The binder covers one flank of a DUF1491 family protein from Hyphomicrobiales: a set of β-strands with a hydrophobic patch beside acidic side chains, bordered by helices and loops. The binder is a nanobody, and both chains are numbered sequentially rather than by an antibody scheme.

Target: MRLKSSIFVSALIRKLGNEGAFCCVLNKGAEEAGAIFVCHNKSRDNNDFYGPVSQSLLPEHHQHDRYFELLNTAQSDAEISQCIEKQKRFDPDIWVVEIETSASLTDINIISHEE

Starting nanobody: QVQLVESGGGLVQPGGSLRLSCAASGFTLIRYGMGWFRQDPGKEREFVAALRGILGRTAYADSVKGRFTISRDNAKNTLYLQMNNPKPEDTAVYYCARYDLGYGYYSRDAYDYWGQGTQVTVSS

Predicted starting complex, target first:
Amino acid sequence: MRLKSSIFVSALIRKLGNEGAFCCVLNKGAEEAGAIFVCHNKSRDNNDFYGPVSQSLLPEHHQHDRYFELLNTAQSDAEISQCIEKQKRFDPDIWVVEIETSASLTDINIISHEE
Amino acid sequence: QVQLVESGGGLVQPGGSLRLSCAASGFTLIRYGMGWFRQDPGKEREFVAALRGILGRTAYADSVKGRFTISRDNAKNTLYLQMNNPKPEDTAVYYCARYDLGYGYYSRDAYDYWGQGTQVTVSS
């Protein structure tokens, strides 16, 4: 059983904030199970956008963890805003978390597709 | 101790301009998100504008977009709201607030410290 979306977001923001990143919730989603998207603001006009990986696509022993995949990279500030609005039109109950840091995102599990 | 003091409110004619200031003490303004809210009597505080992060990203309520500008002067530790082309519906008490992590910047619940407010009246 996963943490509620609200609890996951709150814990992530607190941890990253303690590590020196500026964090903001751009859109508050459904408390228990709202999909979570992450905007990584690396610098001005250099943004990465991550979305959730479905639990059904994870190995059984990882199904309780939340995993993310890179959806868009090297987005301008305008482009990342468009990405967010597109997702919100599809599902208005999503969480969108903004993280401003030049450091790598080590506090979320990111799946890469090397095959 | 954290303190926010708004100033610059007053009477303004439609189409004119007014600049509100929010002097911050007890913390370094650039390290936080900041917002402006406004309130009509008997209503809840309404989001106006926010400025956040070292990059200084901004957001505006649709009702003020293109007319109001949020900015800051880090040397003076002061937040500003430039109000151009105000309309009678912009009449309200304007509050400056400091963003706390964990909520959307448009929600009053995301802000942990508030100023006392400054009245803006737009004559008809």
């Amino acid at each position: 059983m996963r943490l509620k979306s609200s609890i996951f977001v709150s814990a992530l923001i607190r941890k990253l904030g303690n590590e020196g990143a500026f964090c903001c919730v751009l859109n508050k989603g459904a408390e228990e199970a709202g999909a979570i998207f992450v905007c990584h603001n690396k610098s001005r006009d250099n943004n990465d956008f991550y979305g959730p990986v479905s639990q059904s696509l994870l190995p059984e022993h990882h199904q309780h963890d939340r995993y993310f995949e890179l959806l868009n990279t090297a987005q301008s500030d305008a482009e990342i805003s468009q990405c967010i609005e597109k997702q919100k039109r599809f599902d208005p109950d999503i969480w969108v978390v903004e993280i401003e840091t030049s450091a790598s995102l080590t506090d979320i599990n990111i799946i890469s597709h090397e095959e | 101790q954290v303190q926010l003091v708004e100033s610059g409110g007053g009477l303004v004619q439609p189409g004119g301009s007014l600049r509100l200031s929010c002097a911050a003490s007890g913390f370094t303004l650039i390290r936080y998100g900041m917002g402006w809210f406004r309130q009509d009597p008997g209503k809840e505080r309404e989001f106006v504008a926010a400025l956040r992060g070292i990059l200084g990203r901004t957001a505006y309520a649709d009702s003020v977009k293109g007319r109001f500008t949020i900015s800051r002067d880090n040397a003076k530790n002061t937040l500003y709201l430039q109000m151009n082309n105000p309309k009678p519906e912009d009449t309200a008490v304007y509050y400056c607030a400091r963003y706390d992590l964990g909520y959307g910047y448009y929600s009053r619940d995301a802000y942990d410290y508030w100023g006392q407010g400054t009245q803006v009246t737009v004559s008809s």

At the start, the nanobody's CDR2 loop faces the target's acidic Asp77, Glu98 and Glu100, while CDR3 lies along the strand from target Phe22 to Leu26. All structures are computed, and each change in binding is a model's judgement of the predicted interface, not a measurement. Each trial mutates the current lead, the best nanobody up to that point.

## Trial 1: Positions 33 and 52

G33S and R52S alter a CDR1 glycine that grazes target Phe22 and an arginine that rests on target Phe22 and Cys24 while forming a salt bridge with Glu98. The variant is predicted to bind far worse, and the model cannot place it reliably. Losing the salt bridge is a plausible cause, though either mutation could contribute.

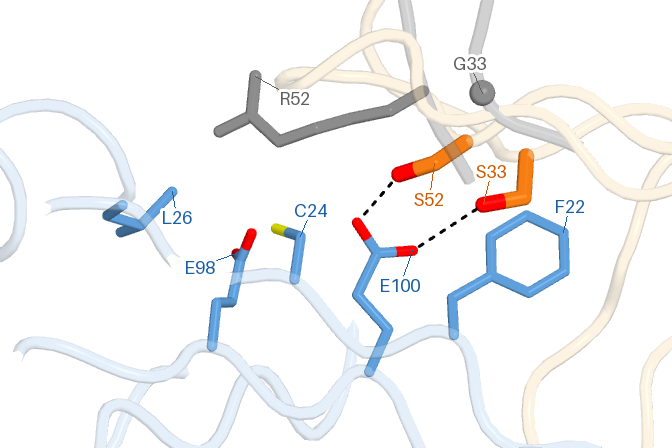
R52S and G33S near target Phe22, Cys24 and Glu98, with old side chains gray, new ones orange and target residues blue. Only one of the repeated predictions is pictured each time, with dashes for its possible hydrogen bonds; a bond that most other predictions lack is treated as absent in the text.

## Trial 2: Position 101

L101F enlarges a CDR3 leucine that sits against target Ile13 and Cys23. Predicted binding is much worse, with no dependable pose. The ring may fit poorly within the loop as it stands.

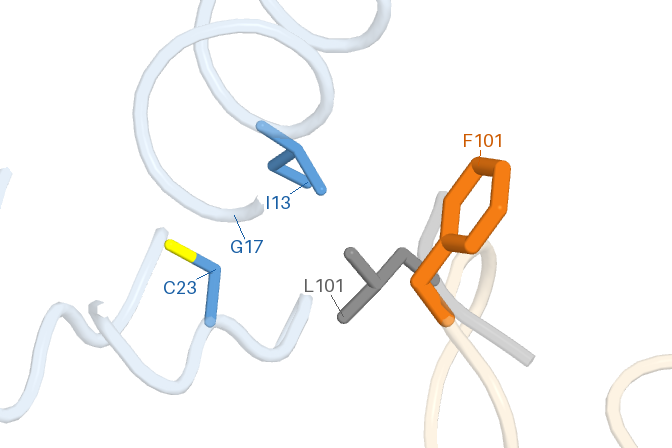
L101F beside target Ile13, Gly17 and Cys23.

## Trial 3: Positions 57 and 99 to 101

R57S, Y99V, D100E and L101M come together. Binder Arg57 touches target Asn41, hydrogen-bonds to Asn47 and pairs with Asp77. In CDR3, Tyr99 covers target Phe22 and Cys24, Leu101 meets target Ile13 and Cys23, and Asp100 has no lasting contact. The result is predicted to bind far worse. Its placement is uncertain, but shortening positions 57 and 99 probably sacrifices both charge pairing and packing.

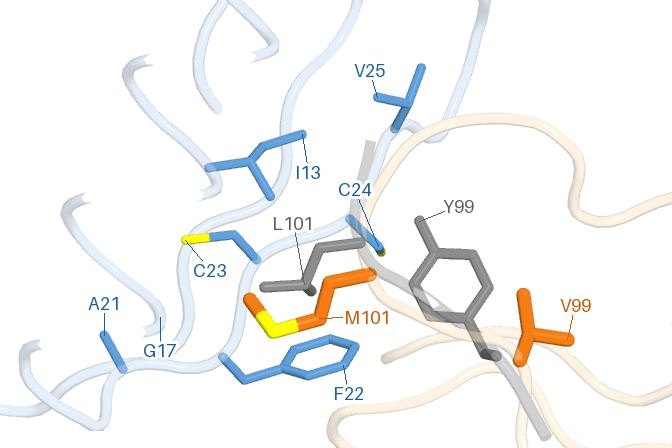
L101M and Y99V with target Ile13, Phe22, Cys23 and Cys24.

## Trial 4: Position 105

Y105F removes the hydroxyl from a tyrosine lying on target Cys24 and Leu26. This design is predicted to bind better and becomes the current lead. Phe105 keeps both contacts and adds a main-chain hydrogen bond with target Val25, while binder Arg52 gains packing against target Glu98. A less polar ring likely suits this hydrophobic patch and lets the loop settle against the strand.

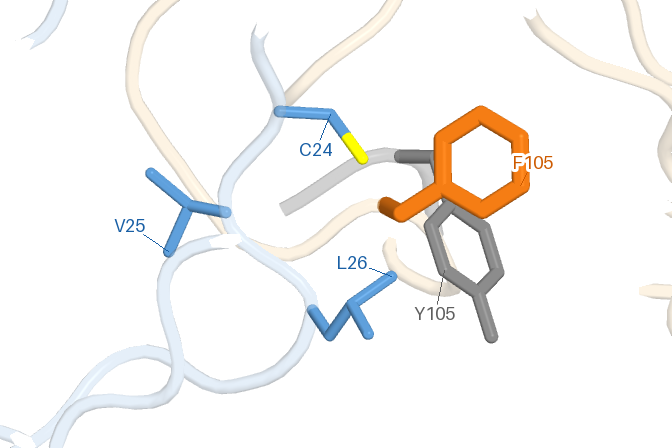
Y105F against target Cys24, Val25 and Leu26.

## Trial 5: Positions 55, 57, 101 and 108

The mutations are L55R, R57G, L101F and R108P. Binder Leu55 leans on target Ser43 and Glu100, and its backbone hydrogen-bonds to the latter. Arg57 pairs with target Asp77, Leu101 now only brushes target Ile13 and Cys23, and Arg108 has no regular partner. Binding is predicted to be far worse, and no clear pose emerges. Disruption of the CDR2 contacts is one possible reason.

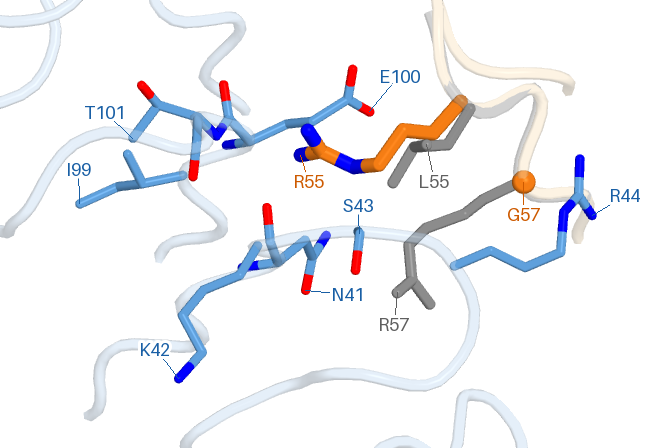
L55R and R57G, laid onto the earlier pose, near target Asn41, Ser43 and Glu100.

## Trial 6: Position 101 with Phe105 present

L101F is tried alone on the current lead, where the leucine lightly touches target Ile13 and Cys23. It is predicted to bind worse. Phe101 reaches target Ile13, but binder Phe105 loses its packing on target Cys24, suggesting that fitting the ring disturbs the rest of this loop.

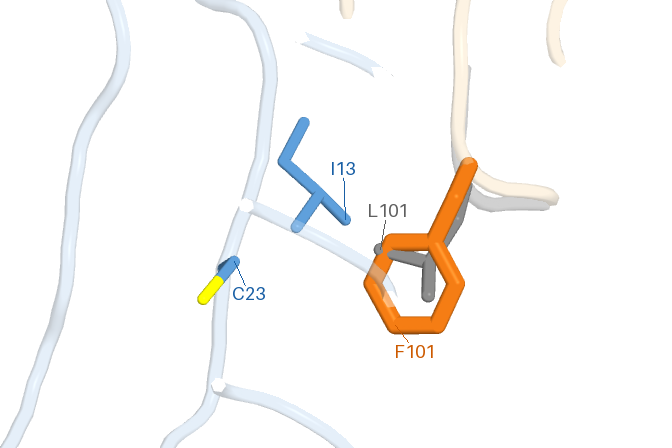
L101F next to target Ile13 and Cys23.

## Trial 7: Positions 33, 102, 103 and 106

G33R, G102P, Y103W and Y106R are combined. Binder Tyr103 lies against target Lys28 and Trp95, while Gly33, Gly102 and Tyr106 skim target Phe22, Val25 and Leu26, respectively. The model predicts far worse binding and finds no convincing arrangement. Crowding at 33 or a backbone constrained by proline could be responsible.

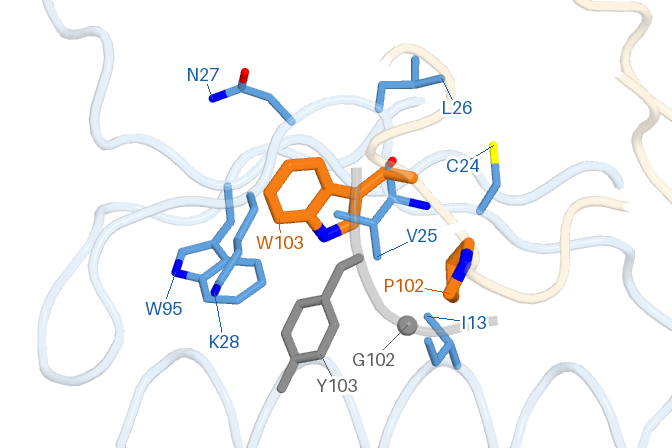
Y103W and G102P, overlaid on the earlier pose, with target Val25, Lys28 and Trp95.

## Trial 8: Positions 55, 99, 103 and 104

This trial makes L55I, Y99F, Y103F and G104D. Leu55 contacts target Ser43 and Glu100, Tyr103 meets target Lys28 and Trp95, and Gly104 grazes target Val25 and Lys28. Tyr99 rests on target Cys24 and hydrogen-bonds to the backbone of Val25. The variant is predicted to bind much worse and lacks a trustworthy pose. Removing the Tyr99 hydroxyl may cost that bond, but its effect is not isolated.

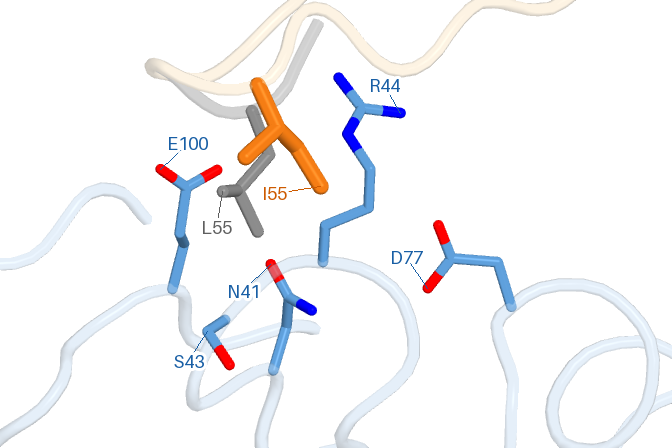
L55I among target Asn41, Ser43, Arg44 and Glu100.

## Trial 9: Positions 33, 55, 57 and 105

G33S, L55I, R57L and F105I span all three loops. Gly33 borders target Phe22, Leu55 meets target Ser43 and Glu100, Arg57 pairs with target Asp77, and Phe105 covers target Cys24 and Leu26. Far worse binding is predicted, with the pose unresolved. Leucine cannot replace an arginine's salt bridge, which may be part of the reason.

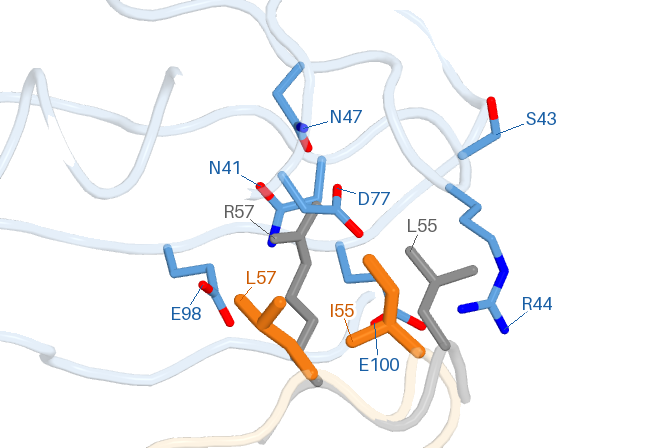
L55I and R57L, set on the earlier pose, near target Ser43, Asn47, Asp77 and Glu100.

## Trial 10: Positions 52 and 102

R52K exchanges the arginine on target Phe22 and Glu98 for lysine, and G102Y adds a ring where glycine skims target Val25. The pair is predicted to bind far worse and cannot be placed with confidence. Lysine keeps the charge, so any cost at 52 would likely come from losing arginine's flat guanidinium group.

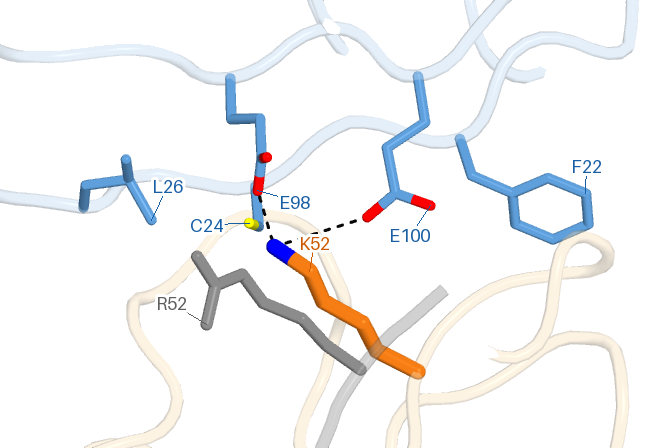
R52K with target Phe22, Glu98 and Glu100.

## Trial 11: Positions 55 and 101

L55G removes the side chain lying on target Ser43 and Glu100, while L101F replaces the leucine near target Ile13 and Cys23. Predicted binding is far worse, without a settled pose. The drop exceeds that from L101F alone in the same lead, suggesting that a side chain at 55 matters.

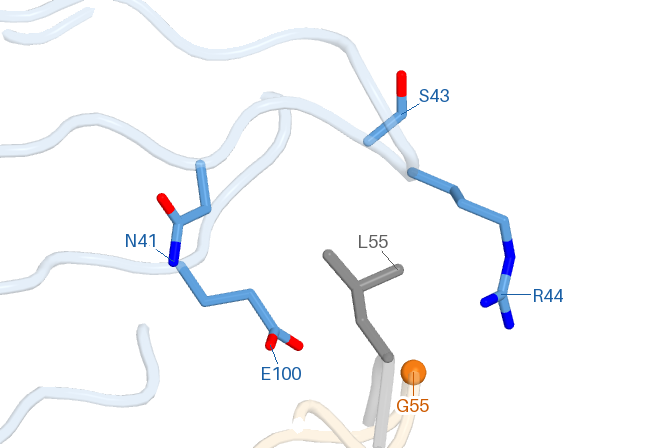
L55G, laid onto the earlier pose, beside target Ser43, Arg44 and Glu100.

## Trial 12: Positions 57 and 101

R57S shortens the arginine that engages target Asn41, Asn47 and Asp77, and L101F again changes the leucine near target Ile13. This variant is predicted to bind far worse, and its position is unclear. It too fares worse than L101F alone, which points to a contribution from the polar contacts of Arg57.

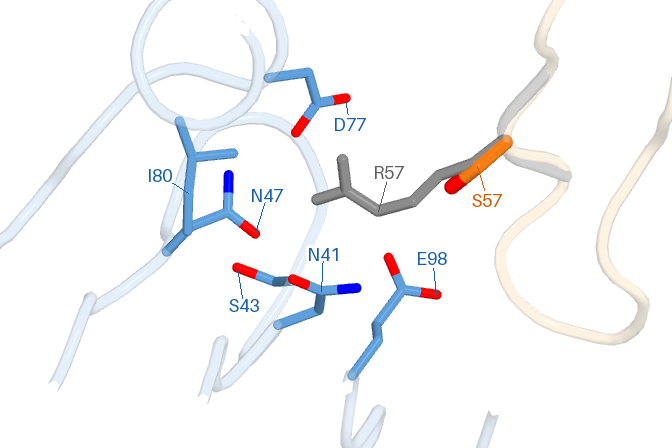
R57S, overlaid on the earlier pose, with target Asn41, Asn47 and Asp77.

## Trial 13: Position 33

G33Y puts a large ring in place of the glycine at the edge of target Phe22. The mutation alone makes predicted binding far worse. No reliable pose shows why, but every replacement of Gly33 so far appears in a much poorer design, consistent with limited room.

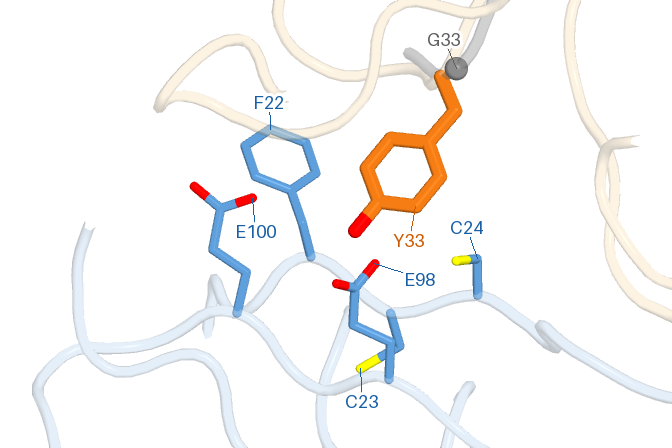
G33Y near target Phe22, Cys24 and Glu98.

## Trial 14: Position 53

G53Y changes a CDR2 glycine in faint contact with target Phe22 and Glu100. The nanobody is predicted to bind much worse, with no well-defined placement. The loop may need glycine's small size or backbone freedom here.

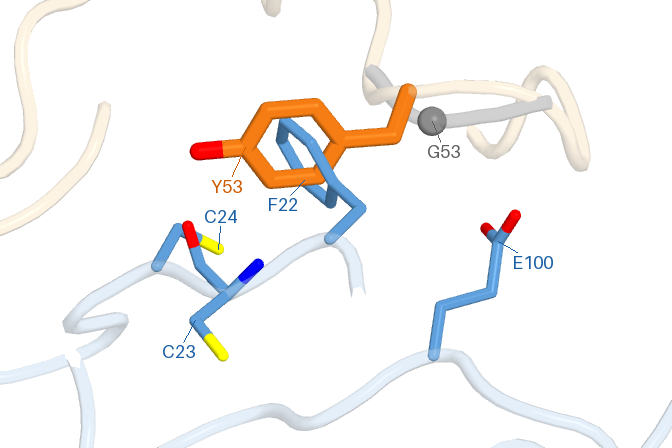
G53Y, set on the earlier pose, beside target Phe22 and Glu100.

## Trial 15: Positions 54 and 55

I54T and L55F alter neighbours whose backbones hydrogen-bond to target Glu100, with Leu55 also lying against that residue and target Ser43. Together they are predicted to bind better, and both enter the current lead.

Thr54 keeps its backbone bond and adds a side-chain hydrogen bond to target Glu100. Phe55 loses its backbone bond but spreads across target Asn41, Ser43, Arg44 and Glu100. In CDR3, Gly104 gains a main-chain bond with target Val25. A hydroxyl suits the carboxylate and a ring covers more surface, so either mutation could be helping.

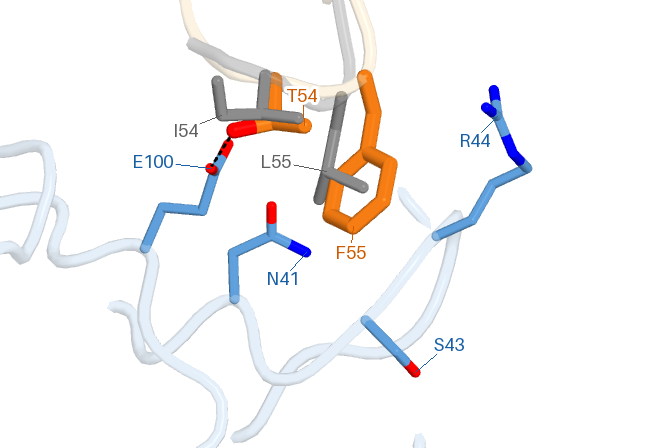
L55F and I54T with target Asn41, Ser43, Arg44 and Glu100.

## Trial 16: Positions 101 to 104

L101F, G102Y, Y103G and G104D rewrite the middle of CDR3. Beforehand, Leu101 contacts target Cys23, Gly102 brushes target Val25, Tyr103 covers target Val25, Lys28 and Trp95, and Gly104 bonds to the backbone of target Val25. The new loop is predicted to bind far better, and all four mutations join the current lead.

Phe101 now rests on target Phe22, and Tyr102 reaches Ser10 and Ile13 on a target helix. Gly103 only grazes target Val25, while Asp104 lies against target Lys28 and hydrogen-bonds to its backbone. L101F, G102Y and G104D all appear in earlier, poorer variants, so the benefit probably depends on context. Glycine at 103 may give the loop the freedom to seat both rings.

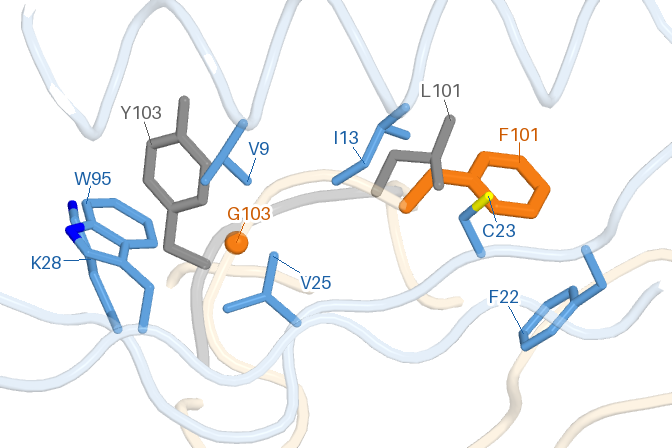
L101F and Y103G among target Ile13, Phe22, Val25, Lys28 and Trp95.

## Trial 17: Positions 101 and 104

F101Y adds a hydroxyl to the ring on target Phe22, and D104H replaces the aspartate bonded to target Lys28. Binding is predicted to be far worse.

Tyr101 leaves Phe22 and only skims target Ile13, Arg14, Cys23 and Cys24. His104 touches target Val25, Asn27 and Lys28 without the hydrogen bond. Binder Tyr102 and Tyr106 also lose their packing on target Ser10 and Leu26, respectively, so one or both mutations seem to unseat the loop.

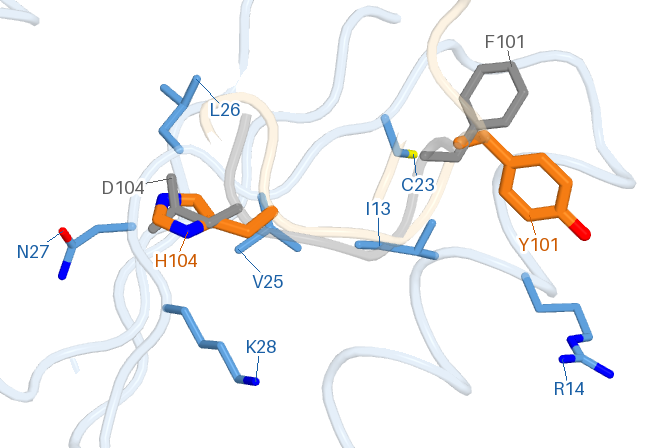
D104H and F101Y near target Ile13, Arg14, Asn27 and Lys28.

## Trial 18: Positions 52 and 103

R52K changes the arginine that lies on target Phe22 and pairs with Glu98, while G103E replaces the glycine near target Val25. The design is predicted to bind far worse.

Lys52 keeps those contacts and adds target Glu100, and Glu103 even forms a salt bridge with target Lys28. However, binder Thr54 loses its side-chain bond to target Glu100, Phe55 leaves target Arg44, and Arg57 loses its bond to target Asn47. These losses may outweigh the gains, which include Thr54 bonding to the backbone of target Phe22 and Phe55 touching target Lys42, but the contacts do not clearly explain so large a drop.

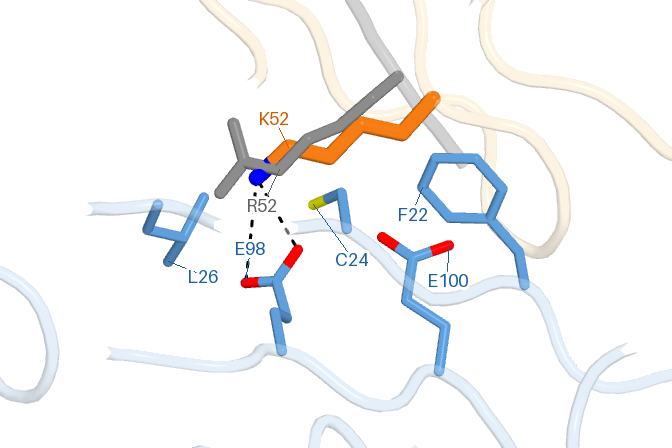
R52K beside target Phe22, Glu98 and Glu100.

## Trial 19: Positions 55, 57, 101 and 102

F55D, R57G, F101L and Y102G are made together. Phe55 spans target Asn41, Ser43, Arg44 and Glu100, and Arg57 now pairs with target Asp77 and Glu98. Phe101 sits on target Phe22, and Tyr102 on target Ser10 and Ile13. The prediction is for far worse binding, with no credible pose. Lost packing, lost salt bridges and a new negative charge near target Glu100 could all contribute.

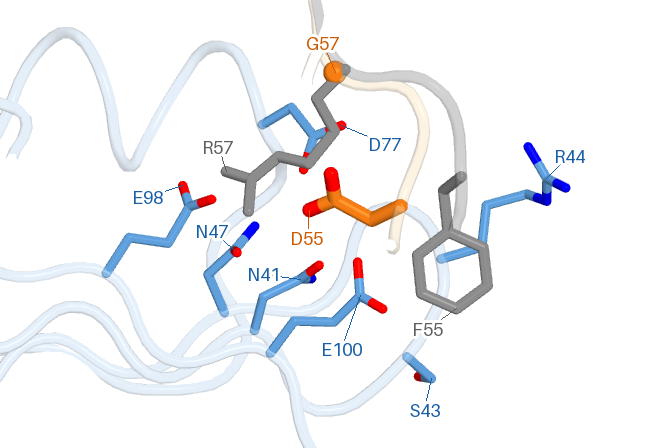
R57G and F55D, laid onto the earlier pose, with target Asn41, Asp77, Glu98 and Glu100.

## The resulting design

The best design comes from trial 16 and carries I54T, L55F, L101F, G102Y, Y103G, G104D and Y105F. It is predicted to bind far better than the starting nanobody, and its interface is modelled with confidence.

Final nanobody: QVQLVESGGGLVQPGGSLRLSCAASGFTLIRYGMGWFRQDPGKEREFVAALRGTFGRTAYADSVKGRFTISRDNAKNTLYLQMNNPKPEDTAVYYCARYDFYGDFYSRDAYDYWGQGTQVTVSS

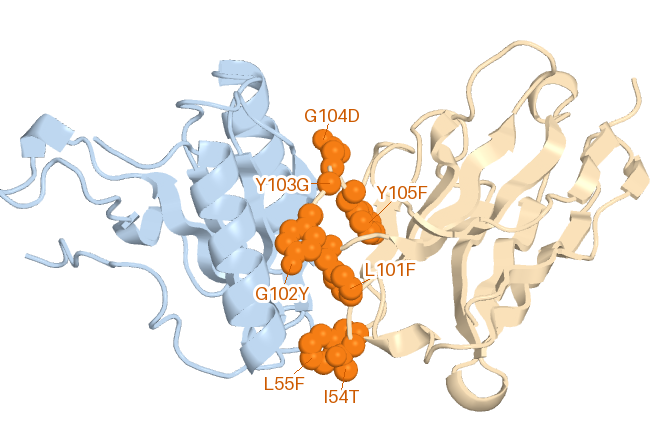
The whole final complex, with the target pale blue, the binder pale orange and side chains that differ from the start as orange spheres.

## What this target wants

In CDR2, the predictions favor arginines at 52 and 57, facing target Glu98 and Asp77. They also favor threonine at 54, offering a hydroxyl to target Glu100, together with phenylalanine at 55 over target Asn41, Ser43 and Arg44.

In CDR3, they favor aromatic side chains along the target strand and hydrogen bonds to its backbone. Tyr99 covers target Cys24, Phe105 and Tyr106 cover target Leu26, and both Tyr99 and Phe105 bond to target Val25. Phenylalanine at 105 is the only gain traced to a single mutation. Binder Phe101, Tyr102, Gly103 and Asp104 are favored as a set, reaching target Phe22, Ser10, Ile13 and Lys28.

The predictions argue against bulk at binder Gly33 or Gly53, stripping the side chain at 55 or 57, and introducing Phe101 without its new neighbours. Lysine at 52, glutamate at 103, and tyrosine at 101 with histidine at 104 also look unfavorable, although these are seen only in combinations.